Student: The target is acyl carrier protein from Corynebacterium argentoratense.

Target sequence: MSDSFTPRVVNIISDATGLDAPMITPESTIDGLGIDSLSLIDICVRCEDEFGVRITDEDALGWRTIADMVDFVDGHSSR

Starting minibinder sequence: SRRRRYNFEMSEEEQEFDIREVAERHSNAEVEEDDDTTTVKYTLPNGRRLTYTFTKKPGSDTVRVEVEVD

Computed backbone of the complex, before any changes:
């Protein structure tokens, strides 16, 4: 079907944080959405299982926007 | 080895906010406070268990966070 990662990552974020999916855009910053550090770890763990990626502290620390997160998952996905 | 997957630091103010957010999102989250240590545990819908250990750093207003998955 579609090979887009953005909708799948947005759904994971929405489920983990309770944010409405339309509020989560690639240009949104993680801080600007109010995503706390613990929720970010939650999101990372879900992404690892969903996409078959490995996400380290250093990887997540480097993300500022949702686009950064999506680009990482896209570039490392085995699925 | 697999018990410690993420390590980072945050302020005590951020700790308070983050724990509140987790408790709101995960109604069965367990929070336990001890001397300089706070532990938060919950299980994700996919079955992964997350254990957060917040340890206050001596002489600092920062907290070390260690996260265990599974």
């Amino acid at each position: 079907m579609s090979d887009s990662f953005t909708p799948r990552v947005v759904n994971i974020i929405s489920d983990a944080t309770g944010l409405d999916a339309p509020m989560i855009t690639p240009e949104s910053t993680i801080d600007g959405l109010g995503i706390d550090s613990l929720s970010l770890i939650d999101i990372c763990v879900r992404c690892e299982d969903e996409f078959g990626v490995r996400i380290t502290d250093e990887d997540a620390l480097g993300w500022r926007t949702i686009a950064d997160m999506v680009d990482f998952v896209d570039g490392h996905s085995s699925r | 080895s697999r018990r410690r997957r993420y390590n980072f630091e945050m302020s005590e103010e951020e700790q308070e906010f983050d724990i509140r957010e987790v408790a709101e999102r995960h109604s069965n989250a367990e929070v336990e406070e001890d001397d300089d240590t706070t532990t938060v545990k919950y299980t994700l819908p996919n079955g992964r268990r997350l254990t957060y250990t917040f340890t206050k750093k001596p002489g600092s207003d920062t907290v070390r966070v260690e996260v265990e998955v599974d």

Tutor: All the structures and binding effects we discuss are predicted by computation, not measured.

Student: The first trial is Tyr42Phe, in the binder's third strand, where the tyrosine hydrogen-bonds to target Asp42. What happens?

Tutor: Predicted affinity falls, so the starting design remains the incumbent, our best so far. The mutant cannot be placed on the target with confidence. Phenylalanine lacks the hydroxyl that made the bond, but without a reliable structure we cannot pin the loss on that contact.

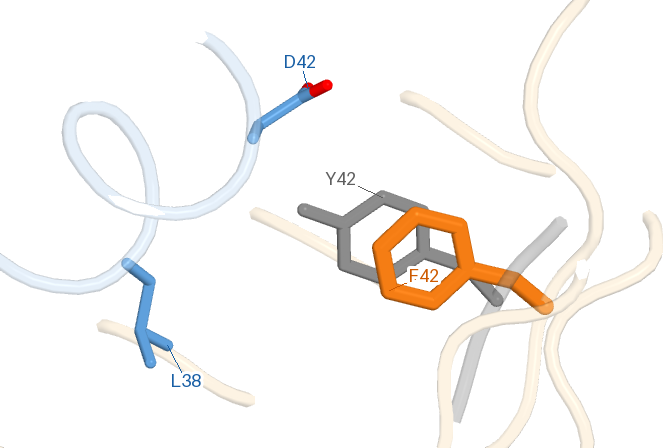
Tyr42Phe beside target Leu38 and Asp42, with the old side chain gray, the new one orange and target residues blue. Throughout, dashed lines are the polar contacts of just the one model drawn; the discussion ignores those that don't recur across predictions.

Student: What about Phe17Tyr? That phenylalanine, in the binder's first helix, only grazes target Asp36.

Tutor: Predicted affinity is about the same, and the incumbent stays. Tyrosine also just grazes Asp36, so its hydroxyl apparently finds nothing useful at this edge of the interface.

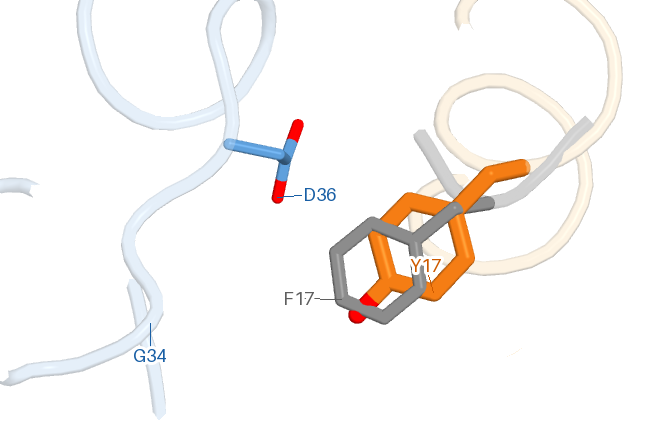
Phe17Tyr near target Gly34 and Asp36.

Student: Next come Tyr6Phe and Asn46Gln together. Binder Tyr6, in the first strand, lies against target Ile41 and Asp57 and hydrogen-bonds to Glu48 and the Ile55 backbone. Binder Asn46, in a loop, hydrogen-bonds to target Asp49.

Tutor: This is expected to be a stronger binder, and it becomes the incumbent. Phe6 keeps the packing without the hydrogen bonds, while binder Arg5 now bonds to the target's Ile55 backbone. Gln46 retains the bond to Asp49 and also rests against it. The longer amide may fit better, or the first strand may settle more favorably; neither mutation can take the credit alone.

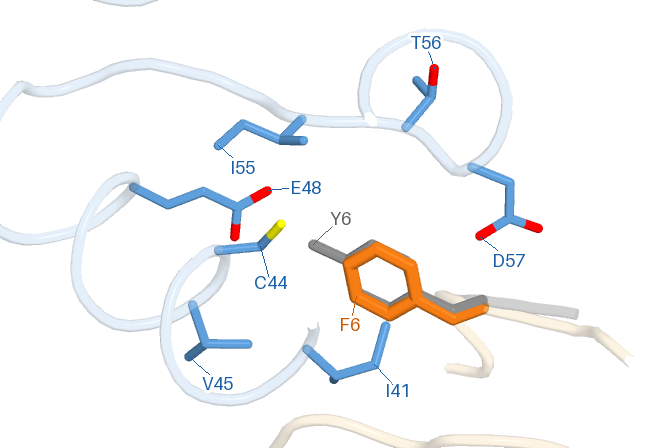
Tyr6Phe among target Ile41, Glu48, Ile55 and Asp57.

Student: How does Arg5Tyr fare? This first-strand arginine forms a salt bridge with target Glu48, bonds to the Ile55 backbone and lies against Arg54, despite their shared charge.

Tutor: It is expected to be a weaker binder and is dropped. Tyr5 loses those contacts and merely brushes target Asp57. Binder Arg4 takes over the salt bridge to Glu48, which apparently does not replace everything Arg5 provides.

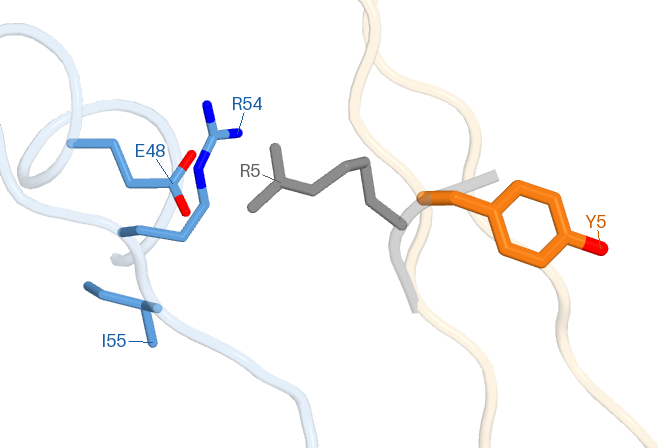
Arg5Tyr with target Glu48, Arg54 and Ile55.

Student: Then Glu21Asn in the first helix, with Asp35Gly in a loop. Neither original residue has a lasting contact with the target.

Tutor: Predicted affinity rises, and both mutations are carried forward. Asn21 lightly touches target Asp36 and Gly35 makes no stable contact, so the contacts explain little. Removing two negative charges may ease repulsion from this acidic target, though the two effects cannot be separated.

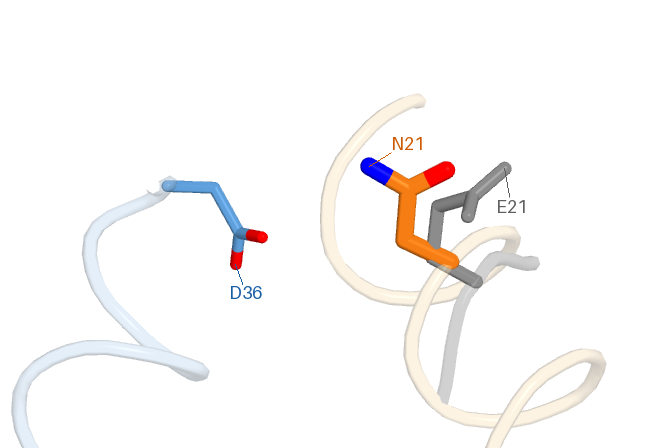
Glu21Asn near target Asp36.

Student: And Leu44His? The leucine, in the third strand, rests on target Val45 and Arg46.

Tutor: Predicted affinity falls sharply, so leucine stays. His44 hydrogen-bonds to target Asp42 and still meets Arg46, but leaves Val45. Binder His26 and Gln46 lose their bonds to target Asp42 and Asp49, and binder Leu50 also comes off Val45. A polar ring probably disrupts a patch that suits a nonpolar side chain.

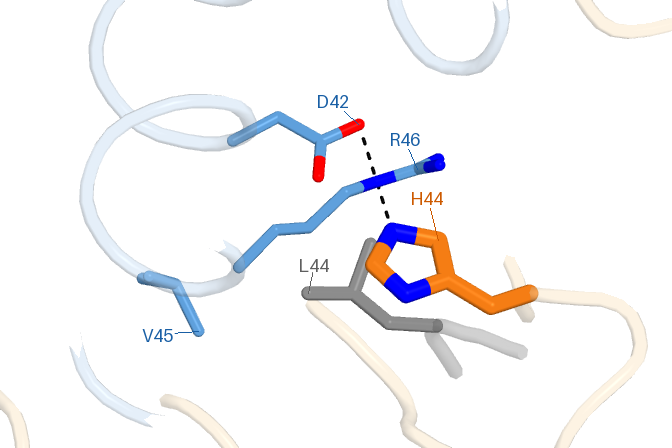
Leu44His beside target Asp42, Val45 and Arg46.

Student: What does Arg4Gln do? This loop arginine near the binder's N-terminus has no persistent target contact in the incumbent.

Tutor: The result is expected to be a stronger binder and takes over as incumbent. Gln4 has no persistent partner either, so direct contacts do not explain the gain.

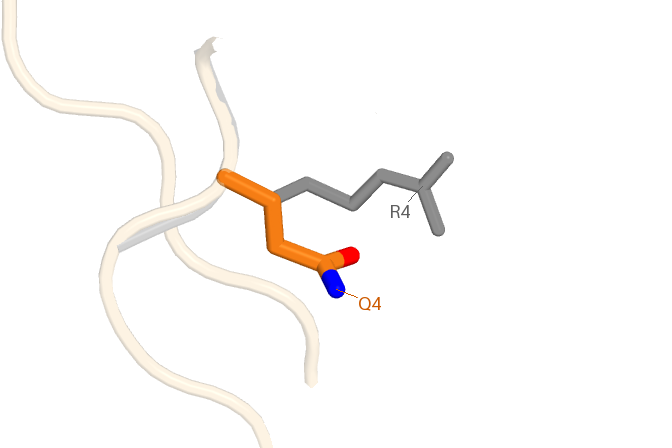
Arg4Gln, with no target residue close enough to be drawn.

Student: The next trial pairs Tyr42Gln with Arg48Lys. Binder Tyr42 hydrogen-bonds to target Asp42, while Arg48, in the binder's fourth strand, lies across target Val45 and Asp49 and forms a salt bridge with the latter.

Tutor: Together they lower predicted affinity, and neither is kept. Gln42 preserves the hydrogen bond and Lys48 the salt bridge, but the arginine's packing disappears. So do the bonds from binder His26 and Gln46 to those same aspartates. Matching the polar chemistry seems insufficient when the surrounding fit changes, though either mutation could be responsible.

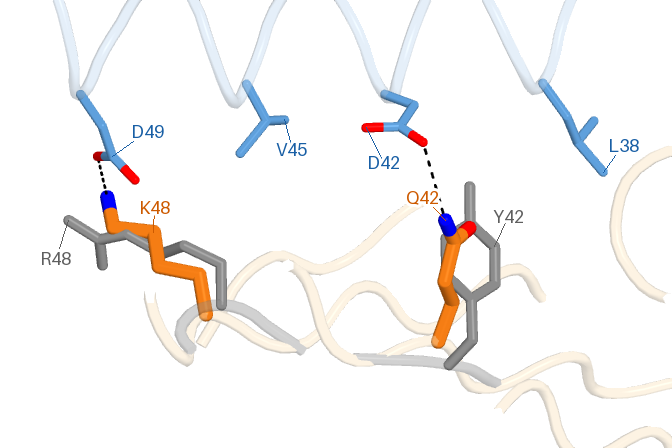
Arg48Lys and Tyr42Gln with target Leu38, Asp42, Val45 and Asp49.

Student: What about Phe8Val, where the first-strand ring sits against target Ser37 and Ile41?

Tutor: That is expected to be a much weaker binder, so Phe8 stays. Valine hardly reaches either residue. Binder Val67 now contacts Ile41, but binder Arg48 slips off target Val45. Since valine is also hydrophobic, the ring's size and reach probably matter here.

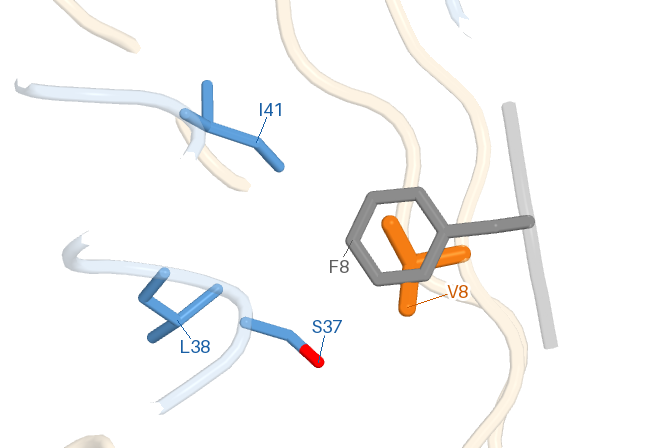
Phe8Val facing target Ser37, Leu38 and Ile41.

Student: Now Arg5Glu with Leu50Ala. Binder Arg5 holds target Glu48 and the Ile55 backbone, and binder Leu50, in the fourth strand, covers target Val45.

Tutor: There is a large fall in predicted affinity, and the pair is discarded. Glu5 only skims target Asp57, and Ala50 scarcely meets Val45. Binder Gln46 loses its bond to target Asp49, and binder Arg48 loses its packing. Placing an acid near Glu48 and shrinking a hydrophobic contact could both contribute.

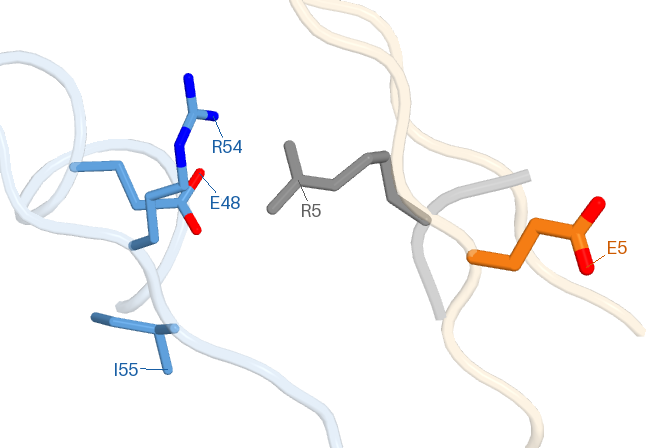
Arg5Glu with target Glu48, Arg54 and Ile55.

Student: And Arg5Asn with Asp18Ser? Arg5 has the same partners, while Asp18, in the binder's first helix, touches target Leu38 and the similarly charged Asp36.

Tutor: Predicted affinity falls, leaving the incumbent in place. Ser18 hydrogen-bonds to Asp36 and still touches Leu38, which looks favorable. Asn5, however, trades the arginine's bonds for a faint contact with target Asp57. That loss may outweigh any benefit from serine, which is not tested alone.

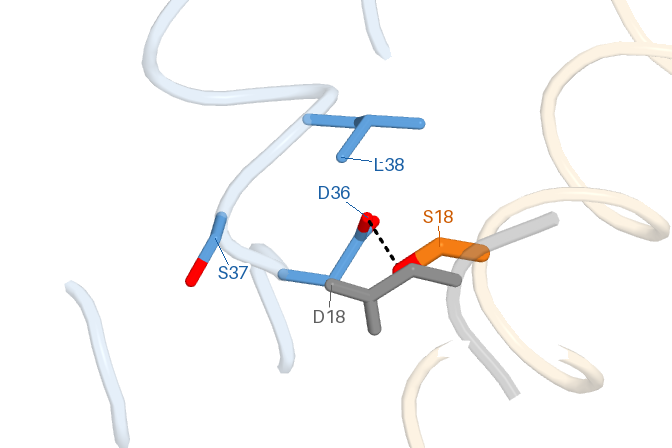
Asp18Ser beside target Asp36, Ser37 and Leu38.

Student: What happens with Asn7Leu? This first-strand residue hydrogen-bonds through its backbone to target Asp57.

Tutor: Predicted affinity hardly moves, and the incumbent keeps Asn7. Leucine makes the same backbone bond, which is probably why such a different side chain is tolerated.

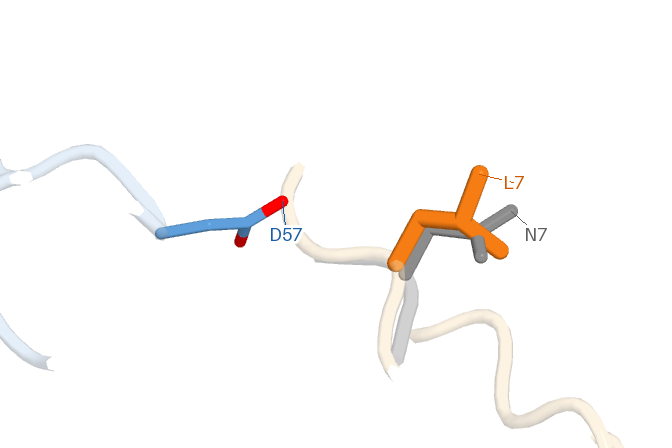
Asn7Leu next to target Asp57.

Student: How about Leu44Pro, replacing the leucine that rests on target Val45 and Arg46?

Tutor: A weaker binder is expected, so it is set aside. Pro44 touches target Asp42 and Arg46 but not Val45, and binder His26 and Gln46 again lose their hydrogen bonds. Histidine and proline share this pattern, suggesting that leucine both covers Val45 and helps position its neighbors.

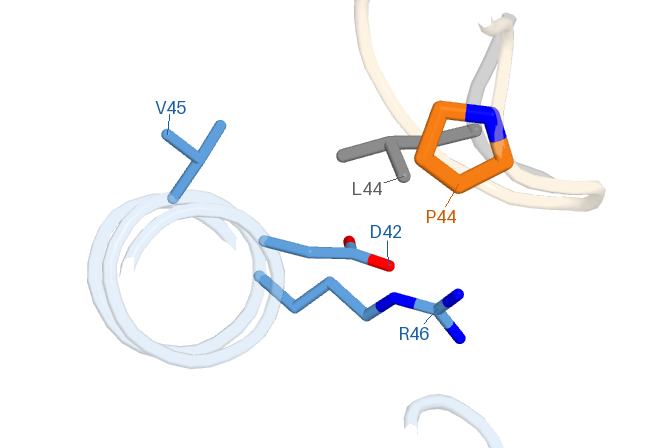
Leu44Pro beside target Asp42, Val45 and Arg46.

Student: Next is Val22Ala, in the first helix. The valine sits against target Leu38.

Tutor: Predicted affinity rises, making this the incumbent. Ala22 has little contact with Leu38, while binder Asp18 gains a hydrogen bond to the target's Ser37 backbone. A smaller side chain may let the helix settle better. Binder Tyr42 also loses its bond to target Asp42, so that bond appears dispensable here.

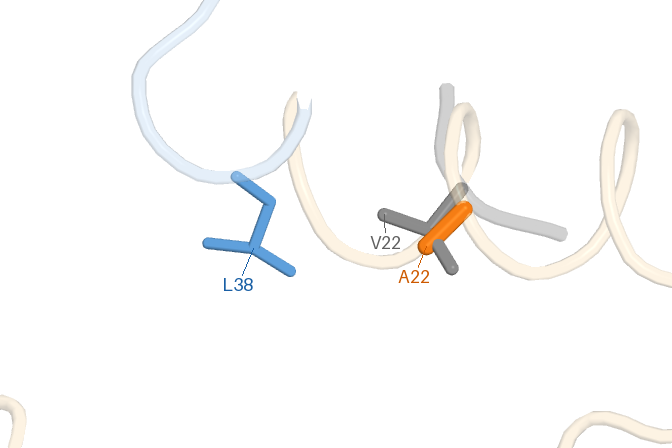
Val22Ala next to target Leu38.

Student: What of Phe6Trp? Binder Phe6 now lies against target Ile41, Thr56 and Asp57.

Tutor: The mutant is expected to be a weaker binder, and Phe6 is retained. Tryptophan reaches target Val45 and hydrogen-bonds to Asp57 and the Ile55 backbone, but it leaves Thr56, and binder Asn7 loses its backbone bond to Asp57. The bulkier ring may displace the strand, costing more than its new contacts return.

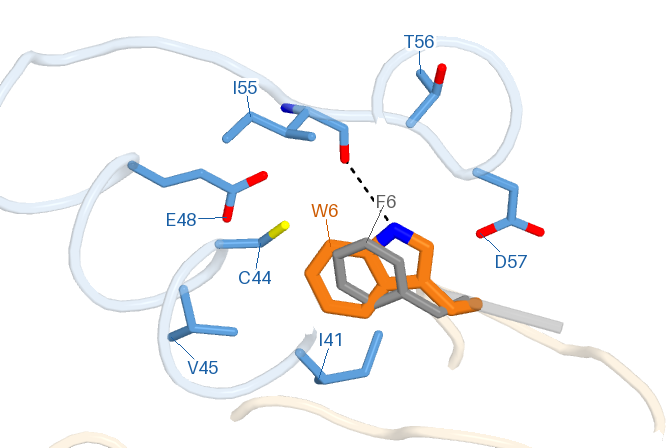
Phe6Trp among target Ile41, Val45, Ile55, Thr56 and Asp57.

Student: Now Arg5Tyr appears with Thr62Val. Binder Arg5 contacts target Glu48, Arg54 and the Ile55 backbone, while Thr62, in the binder's fifth strand, has no regular target partner.

Tutor: Predicted affinity is essentially level, so the incumbent stands. This time Tyr5 nestles against target Ile41, Cys44 and Val45 and hydrogen-bonds to Glu48 and the Ile55 backbone. Binder Arg3 supplies a salt bridge to Glu48. This arrangement may compensate for losing Arg5, but whether Thr62Val or the mutations adopted since the earlier tyrosine trial allow it is unclear.

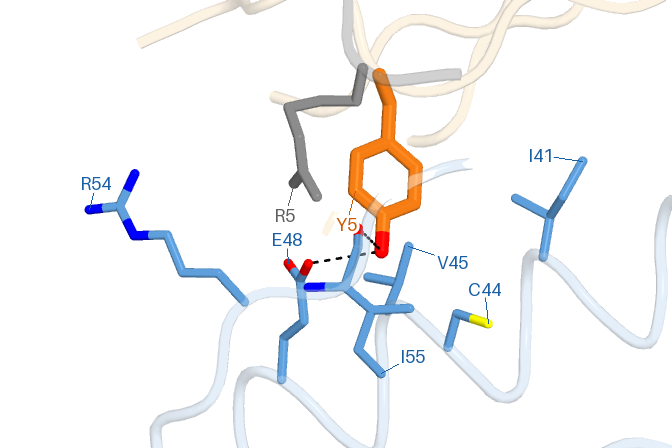
Arg5Tyr among target Ile41, Cys44, Val45, Glu48, Arg54 and Ile55.

Student: What about Phe6Leu with Leu50Glu? The phenylalanine contacts target Ile41, Thr56 and Asp57, and the leucine covers target Val45.

Tutor: Predicted affinity falls steeply, and neither is adopted. No dependable model of the complex emerges, so the new contacts are unknown. Losing the aromatic ring and putting a charge against nonpolar Val45 are both plausible causes.

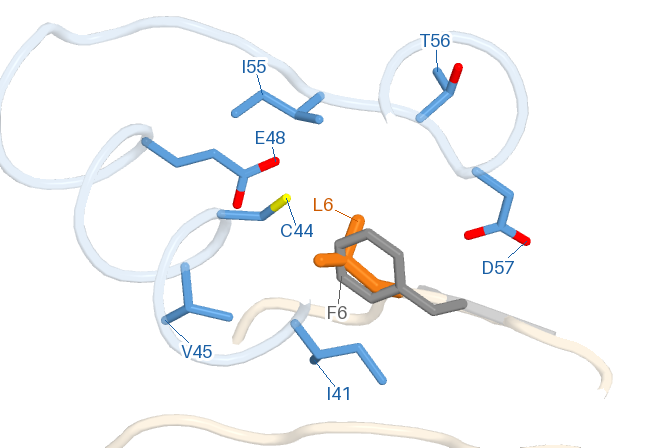
Phe6Leu with target Ile41, Thr56 and Asp57.

Student: And Asn7Pro with Tyr52Pro? Binder Asn7 makes its backbone bond to target Asp57. Tyr52, in the binder's fourth strand, lies against target Leu38 and Ile41 and bonds to the Leu38 backbone.

Tutor: This design is expected to be a far weaker binder, and the incumbent is unchanged. Pro7 has no stable target contact, and Pro52 keeps only the packing against Leu38. Binder Arg5 and Phe6 now bond to Asp57, suggesting a shifted first strand. Proline lacks a backbone amide hydrogen and tends to distort strands, so either mutation could do the damage.

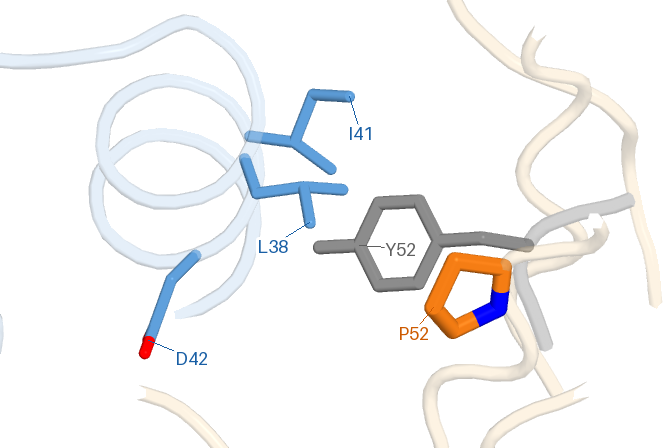
Tyr52Pro beside target Leu38, Ile41 and Asp42.

Student: Which design comes out best overall?

Tutor: The incumbent carrying Arg4Gln, Tyr6Phe, Glu21Asn, Val22Ala, Asp35Gly and Asn46Gln. It is expected to be a much stronger binder than the starting design, and its interface is modelled with confidence.

Final sequence: SRRQRFNFEMSEEEQEFDIRNAAERHSNAEVEEDGDTTTVKYTLPQGRRLTYTFTKKPGSDTVRVEVEVD

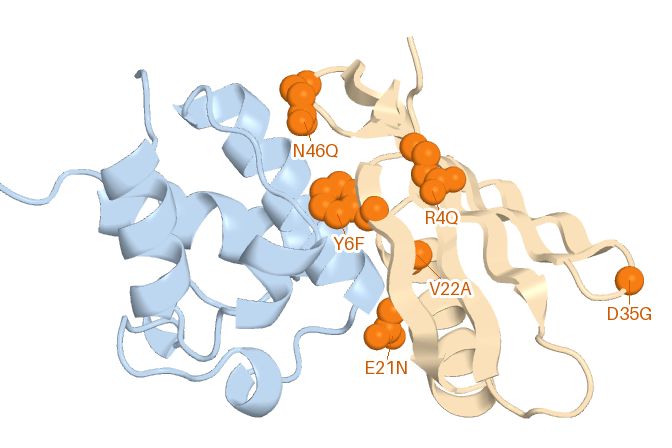
The whole final complex, with the target pale blue, the binder pale orange and side chains that differ from the start as orange spheres.

Student: So what does this target want from a binder?

Tutor: The predictions favor hydrophobic cover for the target's helical Leu38, Ile41 and Val45. The binder's aromatic Phe6, Phe8, Tyr52 and Phe54 cover the first two, and its aliphatic Leu44, Leu50 and Val69 cover the third.

Around that patch, they favor positive or hydrogen-bonding partners for the target's acids: binder Arg5 for Glu48, Arg25 for Asp36, His26 for Asp42, Gln46 and Arg48 for Asp49, and the backbone of position 7 for Asp57. The roles of binder Arg25, His26, Phe54 and Val69 rest on modelled contacts alone. Alanine is preferred to valine at binder position 22, and shedding peripheral negative charge may help.

In the binder, the predictions argue against shrinking Phe8, enlarging Phe6 to tryptophan, replacing Leu44 with histidine or proline, and changing Tyr42 to phenylalanine. Paired mutations also caution, less directly, against a small or acidic residue at 50, glutamate or asparagine at 5, and proline at 7 or 52. Tyrosine at 5 is tolerated in only one setting. An added hydrogen bond does not ensure higher predicted affinity, especially when neighboring contacts are lost along the way.